# Interface edits in a nanobody against an alphaproteobacterial virulence factor

Target, a virulence factor from Alphaproteobacteria (possibly a single domain): MFAIALDLDWHQTALLHLKSLREAYRDVERTVGRYGFHRVQQSVYVTEEGDLTNLFAAMSALKAMPWFPECVTDIRGFRVEDWSDFTPLMKSNR

Starting binder, a 119-residue nanobody: QVQLQESGGGLVQAGGSLRLSCAASGTLTENQLDGWYRQAPGKQREWVAGIDASGSIKYADFVKGRFTISRDNAKNTVFLQMNSLKPEDTAVYYCNRPSIELFWKDNPWGKGTQVTVSS

Predicted complex (target, then binder):
Amino acid sequence: MFAIALDLDWHQTALLHLKSLREAYRDVERTVGRYGFHRVQQSVYVTEEGDLTNLFAAMSALKAMPWFPECVTDIRGFRVEDWSDFTPLMKSNR
Amino acid sequence: QVQLQESGGGLVQAGGSLRLSCAASGTLTENQLDGWYRQAPGKQREWVAGIDASGSIKYADFVKGRFTISRDNAKNTVFLQMNSLKPEDTAVYYCNRPSIELFWKDNPWGKGTQVTVSS
């Protein structure tokens, strides 16, 4: 499995994208979604069935977006053995 | 450093076919993939297709159904079979072998191979 984690500069995104930060993250989600990545958090995307080719295809697609190279502050790609959603545990009373 | 050399370009009429080759000097590792890219005059280089060591394949959206990437591991050669060519496919085509560790930084682009599709 592979994951993508990124941060957008909210100030630059507001100036250059002509859309809200929420809409910018939606465009990112749609773009990487074509290569098997789904959003697990606002700025984190995972592909369970994807390989290294999926990661590089998604990165190439993001680089091709006119606004993304100027608005991204950091982007990381990494291999993931497993992941879990601990939100239910944290919100439980015990 | 792996050395990569593109070949197989040429002039073809719309609807025609070409097969591109990329000869590599070394074996593909699990942290690398072989990719095809293209650059038309005045445009940025764009990704076309990729294949990794496990044989997993992906294509850019504009390619769907027309191009096929493949690899001959015995010859360390990657191919791009290009069918139903259109004038908008006119570009210099490049291969490259990016990795998780190095990206493109230590894999310079070659001269590429010119593909020209006439109407």

The site on the target is mostly helical, comprising R34, Y35, L52 to A57, S60 and K63, with F2 and R79 on strands and D51 in a loop. Numbering is sequential along each chain and follows no antibody scheme. All structures and binding effects described here are computed rather than measured.

Each variant is compared with the working design, the best so far, which is initially the starting binder.

## Q32P

Following Q32P in CDR1, predicted affinity decreases. Binder Q32 only grazes target L52, and the variant cannot be placed with confidence. Proline may constrain the loop next to binder N31 and L33, which both contact the target.

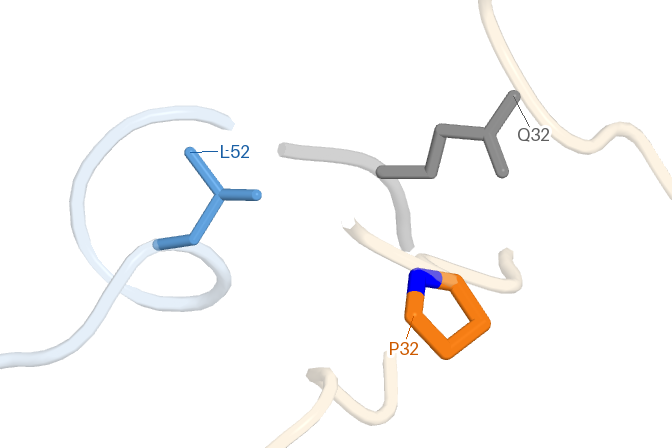
Q32P laid onto the earlier pose near target L52, with the old side chain gray, the new one orange and target residues blue. Dashes in these pictures mark polar contacts in a single prediction; a bond that most other predictions lack is treated as absent in the text.

## I51H

Carrying I51H in CDR2, the nanobody is expected to be a weaker binder. Binder I51 makes minimal contact with target T53, and the variant has no reliable pose, so the contacts leave the loss unexplained.

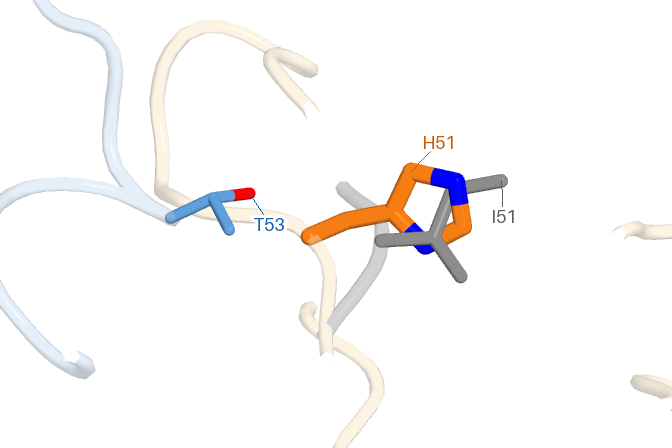
I51H laid onto the earlier pose near target T53.

## K58H

With K58H introduced in CDR2, computed affinity falls. Binder K58 lies against target T53 and hydrogen-bonds to target N54. No dependable pose emerges with histidine, whose rigid ring may fit this surface less readily.

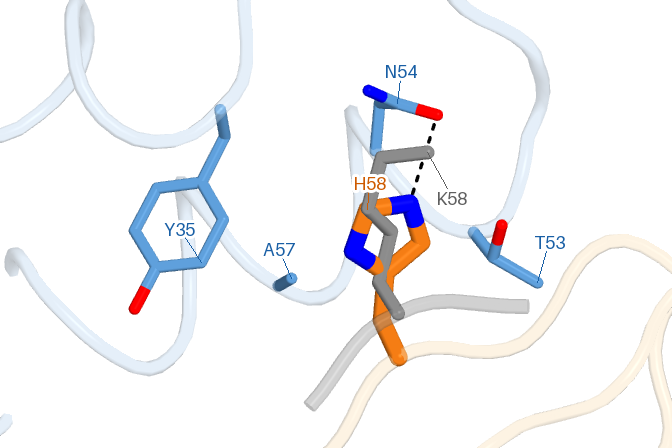
K58H with target Y35, T53, N54 and A57.

## L33F and S56R

If the binder acquires L33F and S56R, the complex is expected to be less stable. Binder L33 in CDR1 rests on target L52 and F56, while binder S56 in CDR2 touches and hydrogen-bonds to target D51. Both replacements are larger and could crowd the interface, but the pose is uncertain and their effects cannot be separated.

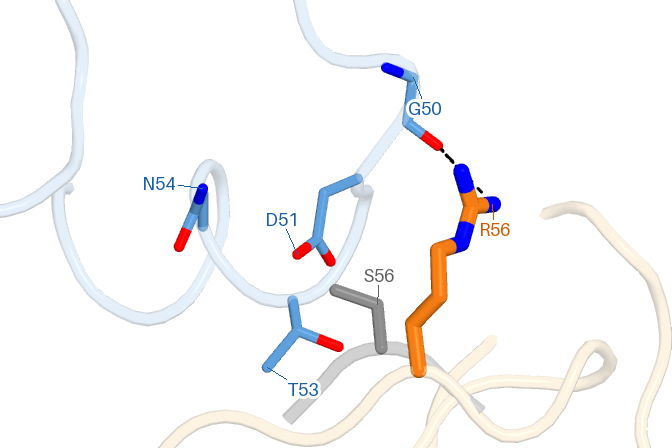
S56R with target G50, D51, T53 and N54.

## S56L

Carrying S56L, the binder forms a weaker predicted interaction and has no trustworthy pose. Leucine cannot replace the serine's hydrogen bond to target D51, and a hydrocarbon is plausibly a poor neighbor for that carboxylate.

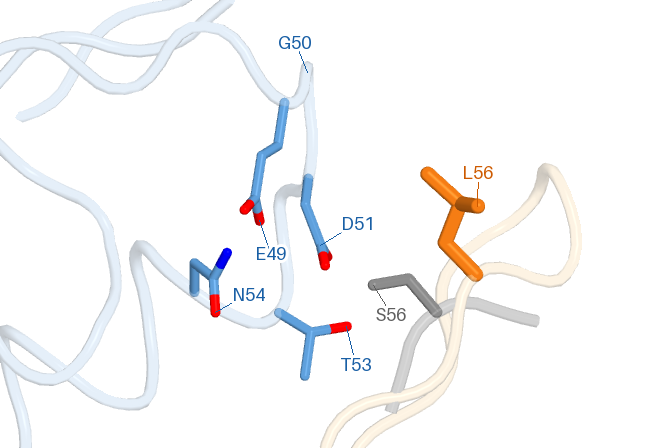
S56L with target E49, G50, D51, T53 and N54.

## G50N and S99D

Following G50N and S99D, modelled affinity decreases. Binder G50 in CDR2 only brushes target T53, as binder S99 in CDR3 does target F56. Added bulk at the first or charge at the second could be responsible, but the placement is too uncertain to tell.

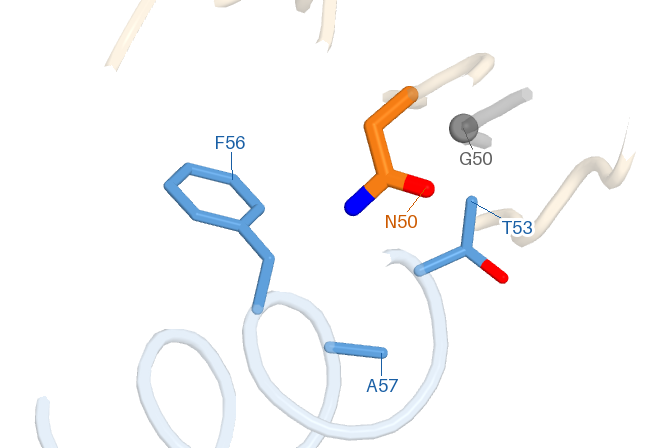
G50N with target T53, F56 and A57.

## D52F and S56D

Carrying D52F and S56D in CDR2, the nanobody is predicted to be a weaker binder, and its pose is unresolved. Binder D52 sits close to the like-charged target D51. The pair replaces that acid with a bulky ring but adds another acid where serine bonded to target D51, so the repulsion may simply move.

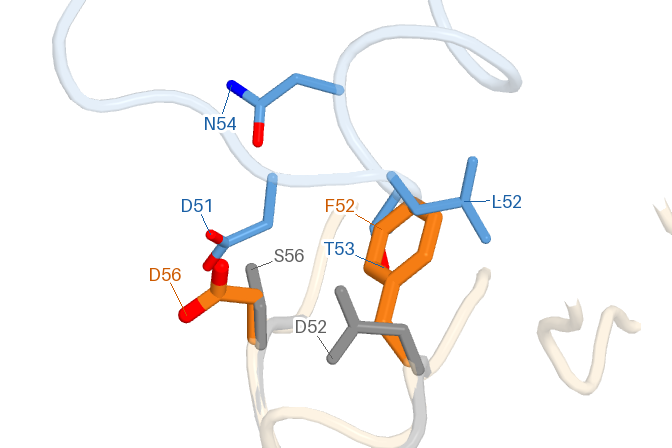
D52F and S56D laid onto the earlier pose near target D51, L52, T53 and N54.

## S56T and P98Q

With S56T and P98Q introduced, predicted affinity falls, again without a reliable pose. Threonine retains a hydroxyl that could bond to target D51, while glutamine replaces the CDR3 proline lying against target F56 with a flexible polar chain. Either edit could account for the loss.

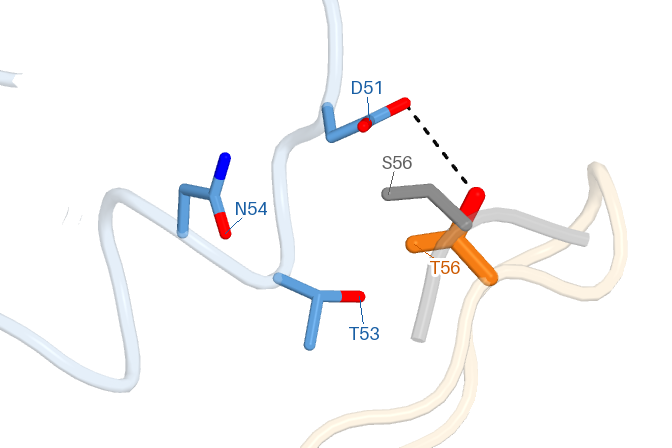
S56T with target D51, T53 and N54.

## L33V

If the binder acquires L33V, the complex is expected to be more stable. Valine keeps the leucine's contacts with target L52 and F56 and adds target T53. A shorter, branched hydrophobic side chain appears to nest better against this helix. L33V enters the working design.

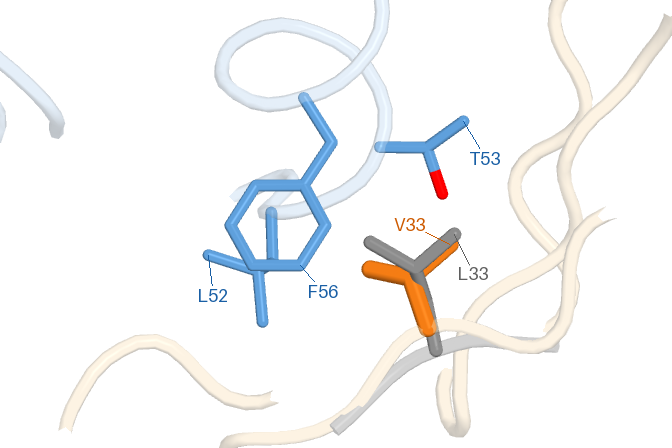
L33V with target L52, T53 and F56.

## I57F and Y59G

Carrying I57F and Y59G in CDR2, the binder forms a weaker predicted interaction. Binder position 57 only skims target T53 with either side chain, and position 59 loses its faint contact with target Y35. Binder D52 also loses its hydrogen bonds to target T53, and binder K58 its contact with target A57, suggesting that the edits disturb how CDR2 sits.

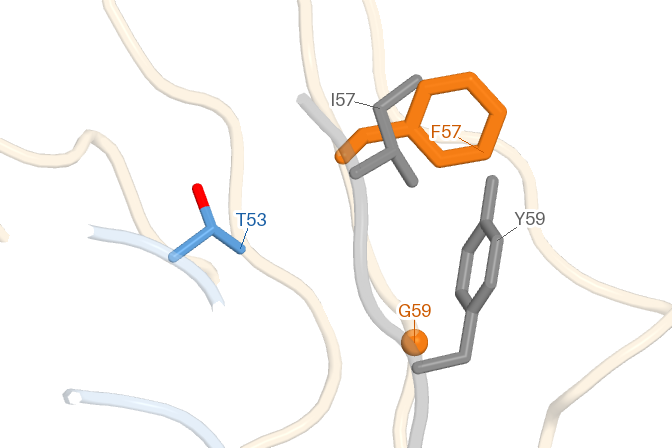
I57F and Y59G with target T53.

## S56N and K58N

Following S56N and K58N, predicted affinity increases. Binder N56 still touches target D51 and now hydrogen-bonds to target N54, replacing the serine's bonds to target D51 and T53. Binder N58 keeps the lysine's contacts with target T53, N54 and A57, reaches target Y35 and hydrogen-bonds to target N54.

Nearby, the backbone of binder Y59 gains a hydrogen bond to target Y35, while binder D52 loses its bonds to target T53. Compact neutral amides, which both donate and accept hydrogen bonds, seem to suit this polar patch, although neither edit can be credited alone. Both are carried forward.

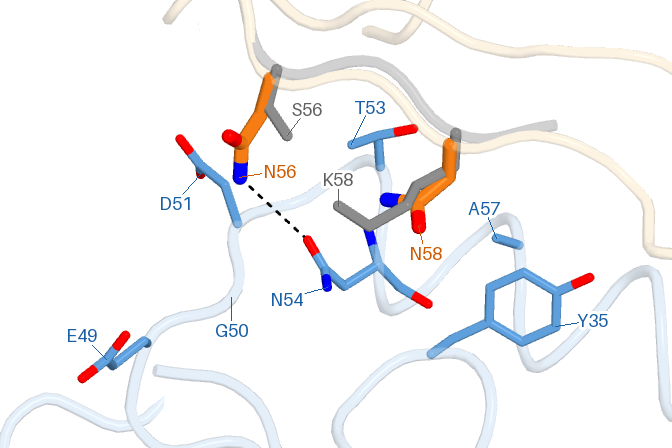
K58N and S56N with target Y35, E49, G50, D51, T53, N54 and A57.

## D52S

Carrying D52S, the nanobody is predicted to be a much stronger binder. The aspartate touches target T53 and bonds to its backbone, but lies close to the negative charge of target D51. Serine keeps the T53 contact and hydrogen-bonds to target D51.

Turning a repulsion into a hydrogen bond likely explains the gain, which comes despite lost bonds from the binder E30 backbone to target R79 and from binder N58 to target N54. D52S joins the working design.

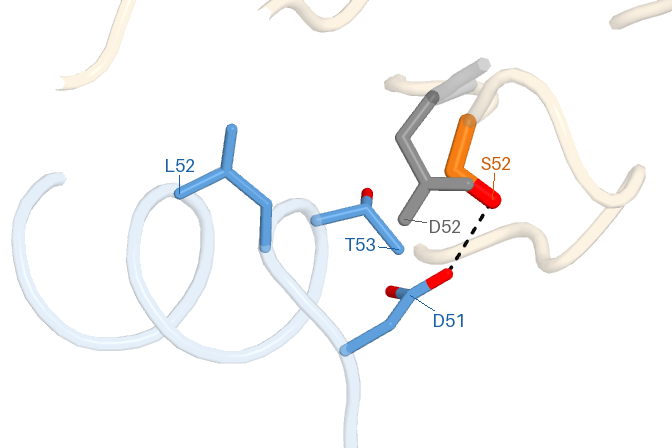
D52S with target D51, L52 and T53.

## N58W

With N58W introduced, computed affinity falls sharply. In the working design, binder N58 rests on target Y35 and A57. Tryptophan spreads over target R34, Y35, T53 and N54 and hydrogen-bonds to N54, but leaves A57.

Binder D61 gains a salt bridge with target R34, and binder S52 trades packing on target T53 for a backbone hydrogen bond. However, binder W47 and Y59 both lose their hold on target Y35, suggesting that the large ring displaces its neighbors.

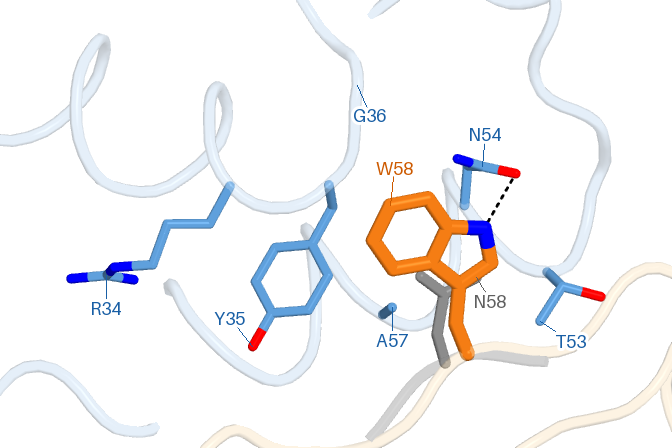
N58W with target R34, Y35, G36, T53, N54 and A57.

## N58D

If the binder acquires N58D, the complex is expected to be far less stable. Aspartate keeps the contacts with target Y35 and A57, adds target T53 and hydrogen-bonds to target N54. Binder S52 and D61 change as they do with tryptophan.

These contacts do not explain so large a loss. Because the side chain is almost unchanged in shape, the cost may lie in partly burying a negative charge or losing the amide's donor group.

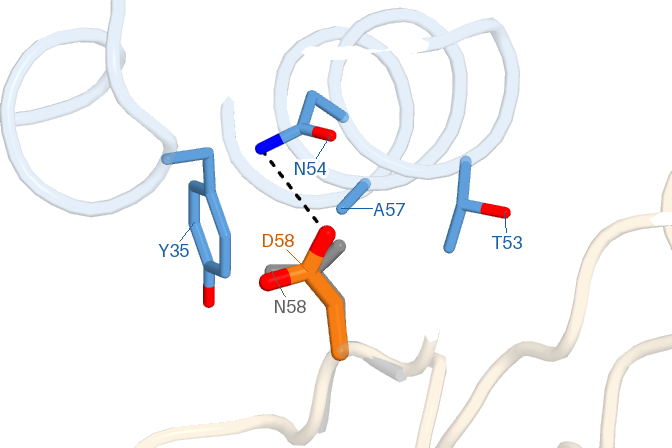
N58D with target Y35, T53, N54 and A57.

## S52Q and P98L

Carrying S52Q and P98L, the binder forms a much weaker predicted interaction. Binder Q52 retains the hydrogen bond to target D51, lies against target D51, L52 and T53, and bonds to the backbone of the latter two. Binder L98 contacts target F56, as proline does.

Binder S54, however, loses its bond to target D51, and binder N58 shifts from target Y35 and A57 to T53 and N54, while the binder D61 salt bridge to target R34 appears. The longer glutamine may push CDR2 out of place, though losing the proline could also matter.

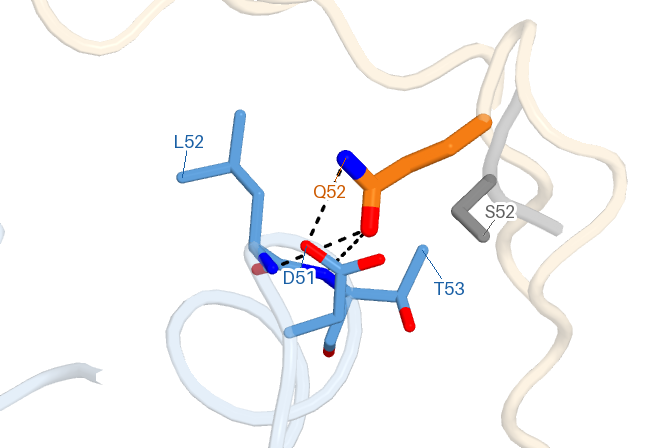
S52Q with target D51, L52 and T53.

## V33T and N56Y

Following V33T and N56Y, predicted affinity decreases steeply. Binder T33 keeps target F56 but loses the valine's contacts with target L52 and T53. Binder Y56 touches only target D51, giving up the asparagine's hydrogen bonds to target D51 and N54 and its contact with target T53. Binder I100 newly reaches target L55. Lost hydrophobic packing and lost polar bonds may both contribute.

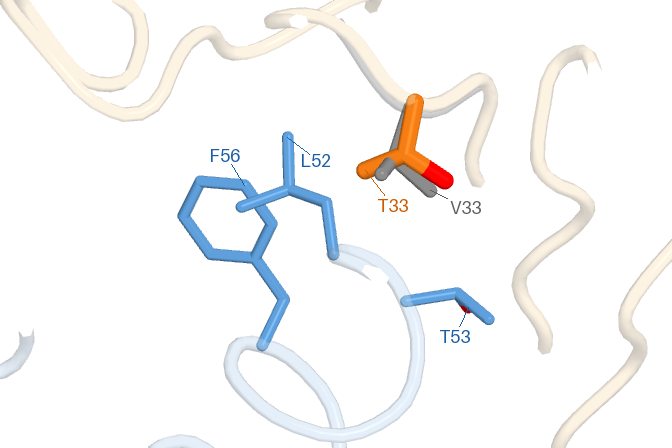
V33T and N56Y with target L52, T53 and F56.

## The final design

The best design overall carries L33V, D52S, S56N and K58N. It is predicted to bind far more strongly than the starting nanobody, and its interface is modelled with confidence.

Final sequence: QVQLQESGGGLVQAGGSLRLSCAASGTLTENQVDGWYRQAPGKQREWVAGISASGNINYADFVKGRFTISRDNAKNTVFLQMNSLKPEDTAVYYCNRPSIELFWKDNPWGKGTQVTVSS

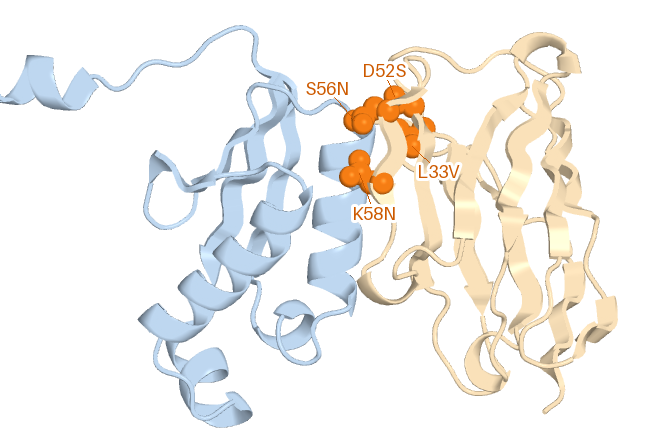
The final complex, with the target pale blue, the binder pale orange and side chains that differ from the start as orange spheres.

## What this target wants from a binder

The predictions favor small, neutral hydrogen-bonding side chains around target D51 and N54. Binder S52, S54 and N56 all bond to target D51, with N56 also reaching target N54. Serine in place of an acid at binder position 52 gives the clearest single gain. Beside them, a neutral amide is favored at binder position 58, against target Y35 and A57.

On the hydrophobic part of the site, the predictions favor a compact valine at binder position 33, against target L52, T53 and F56. Binder P98 and F103 also cover target F56, and binder I100 meets target F2 and L52. Binder W47 rests on target Y35, A57 and S60, while binder N31 and the Y59 backbone bond to target R79 and Y35, respectively.

The predictions argue against acids at binder positions 52 and 58, histidine or tryptophan at 58, leucine at 56 and proline at 32. Bulky residues at binder positions 33, 52 and 56, and replacements of binder P98, also accompany losses, although the evidence from paired edits is less direct. Extra contacts are no guarantee of a better prediction, particularly when neighboring residues lose theirs.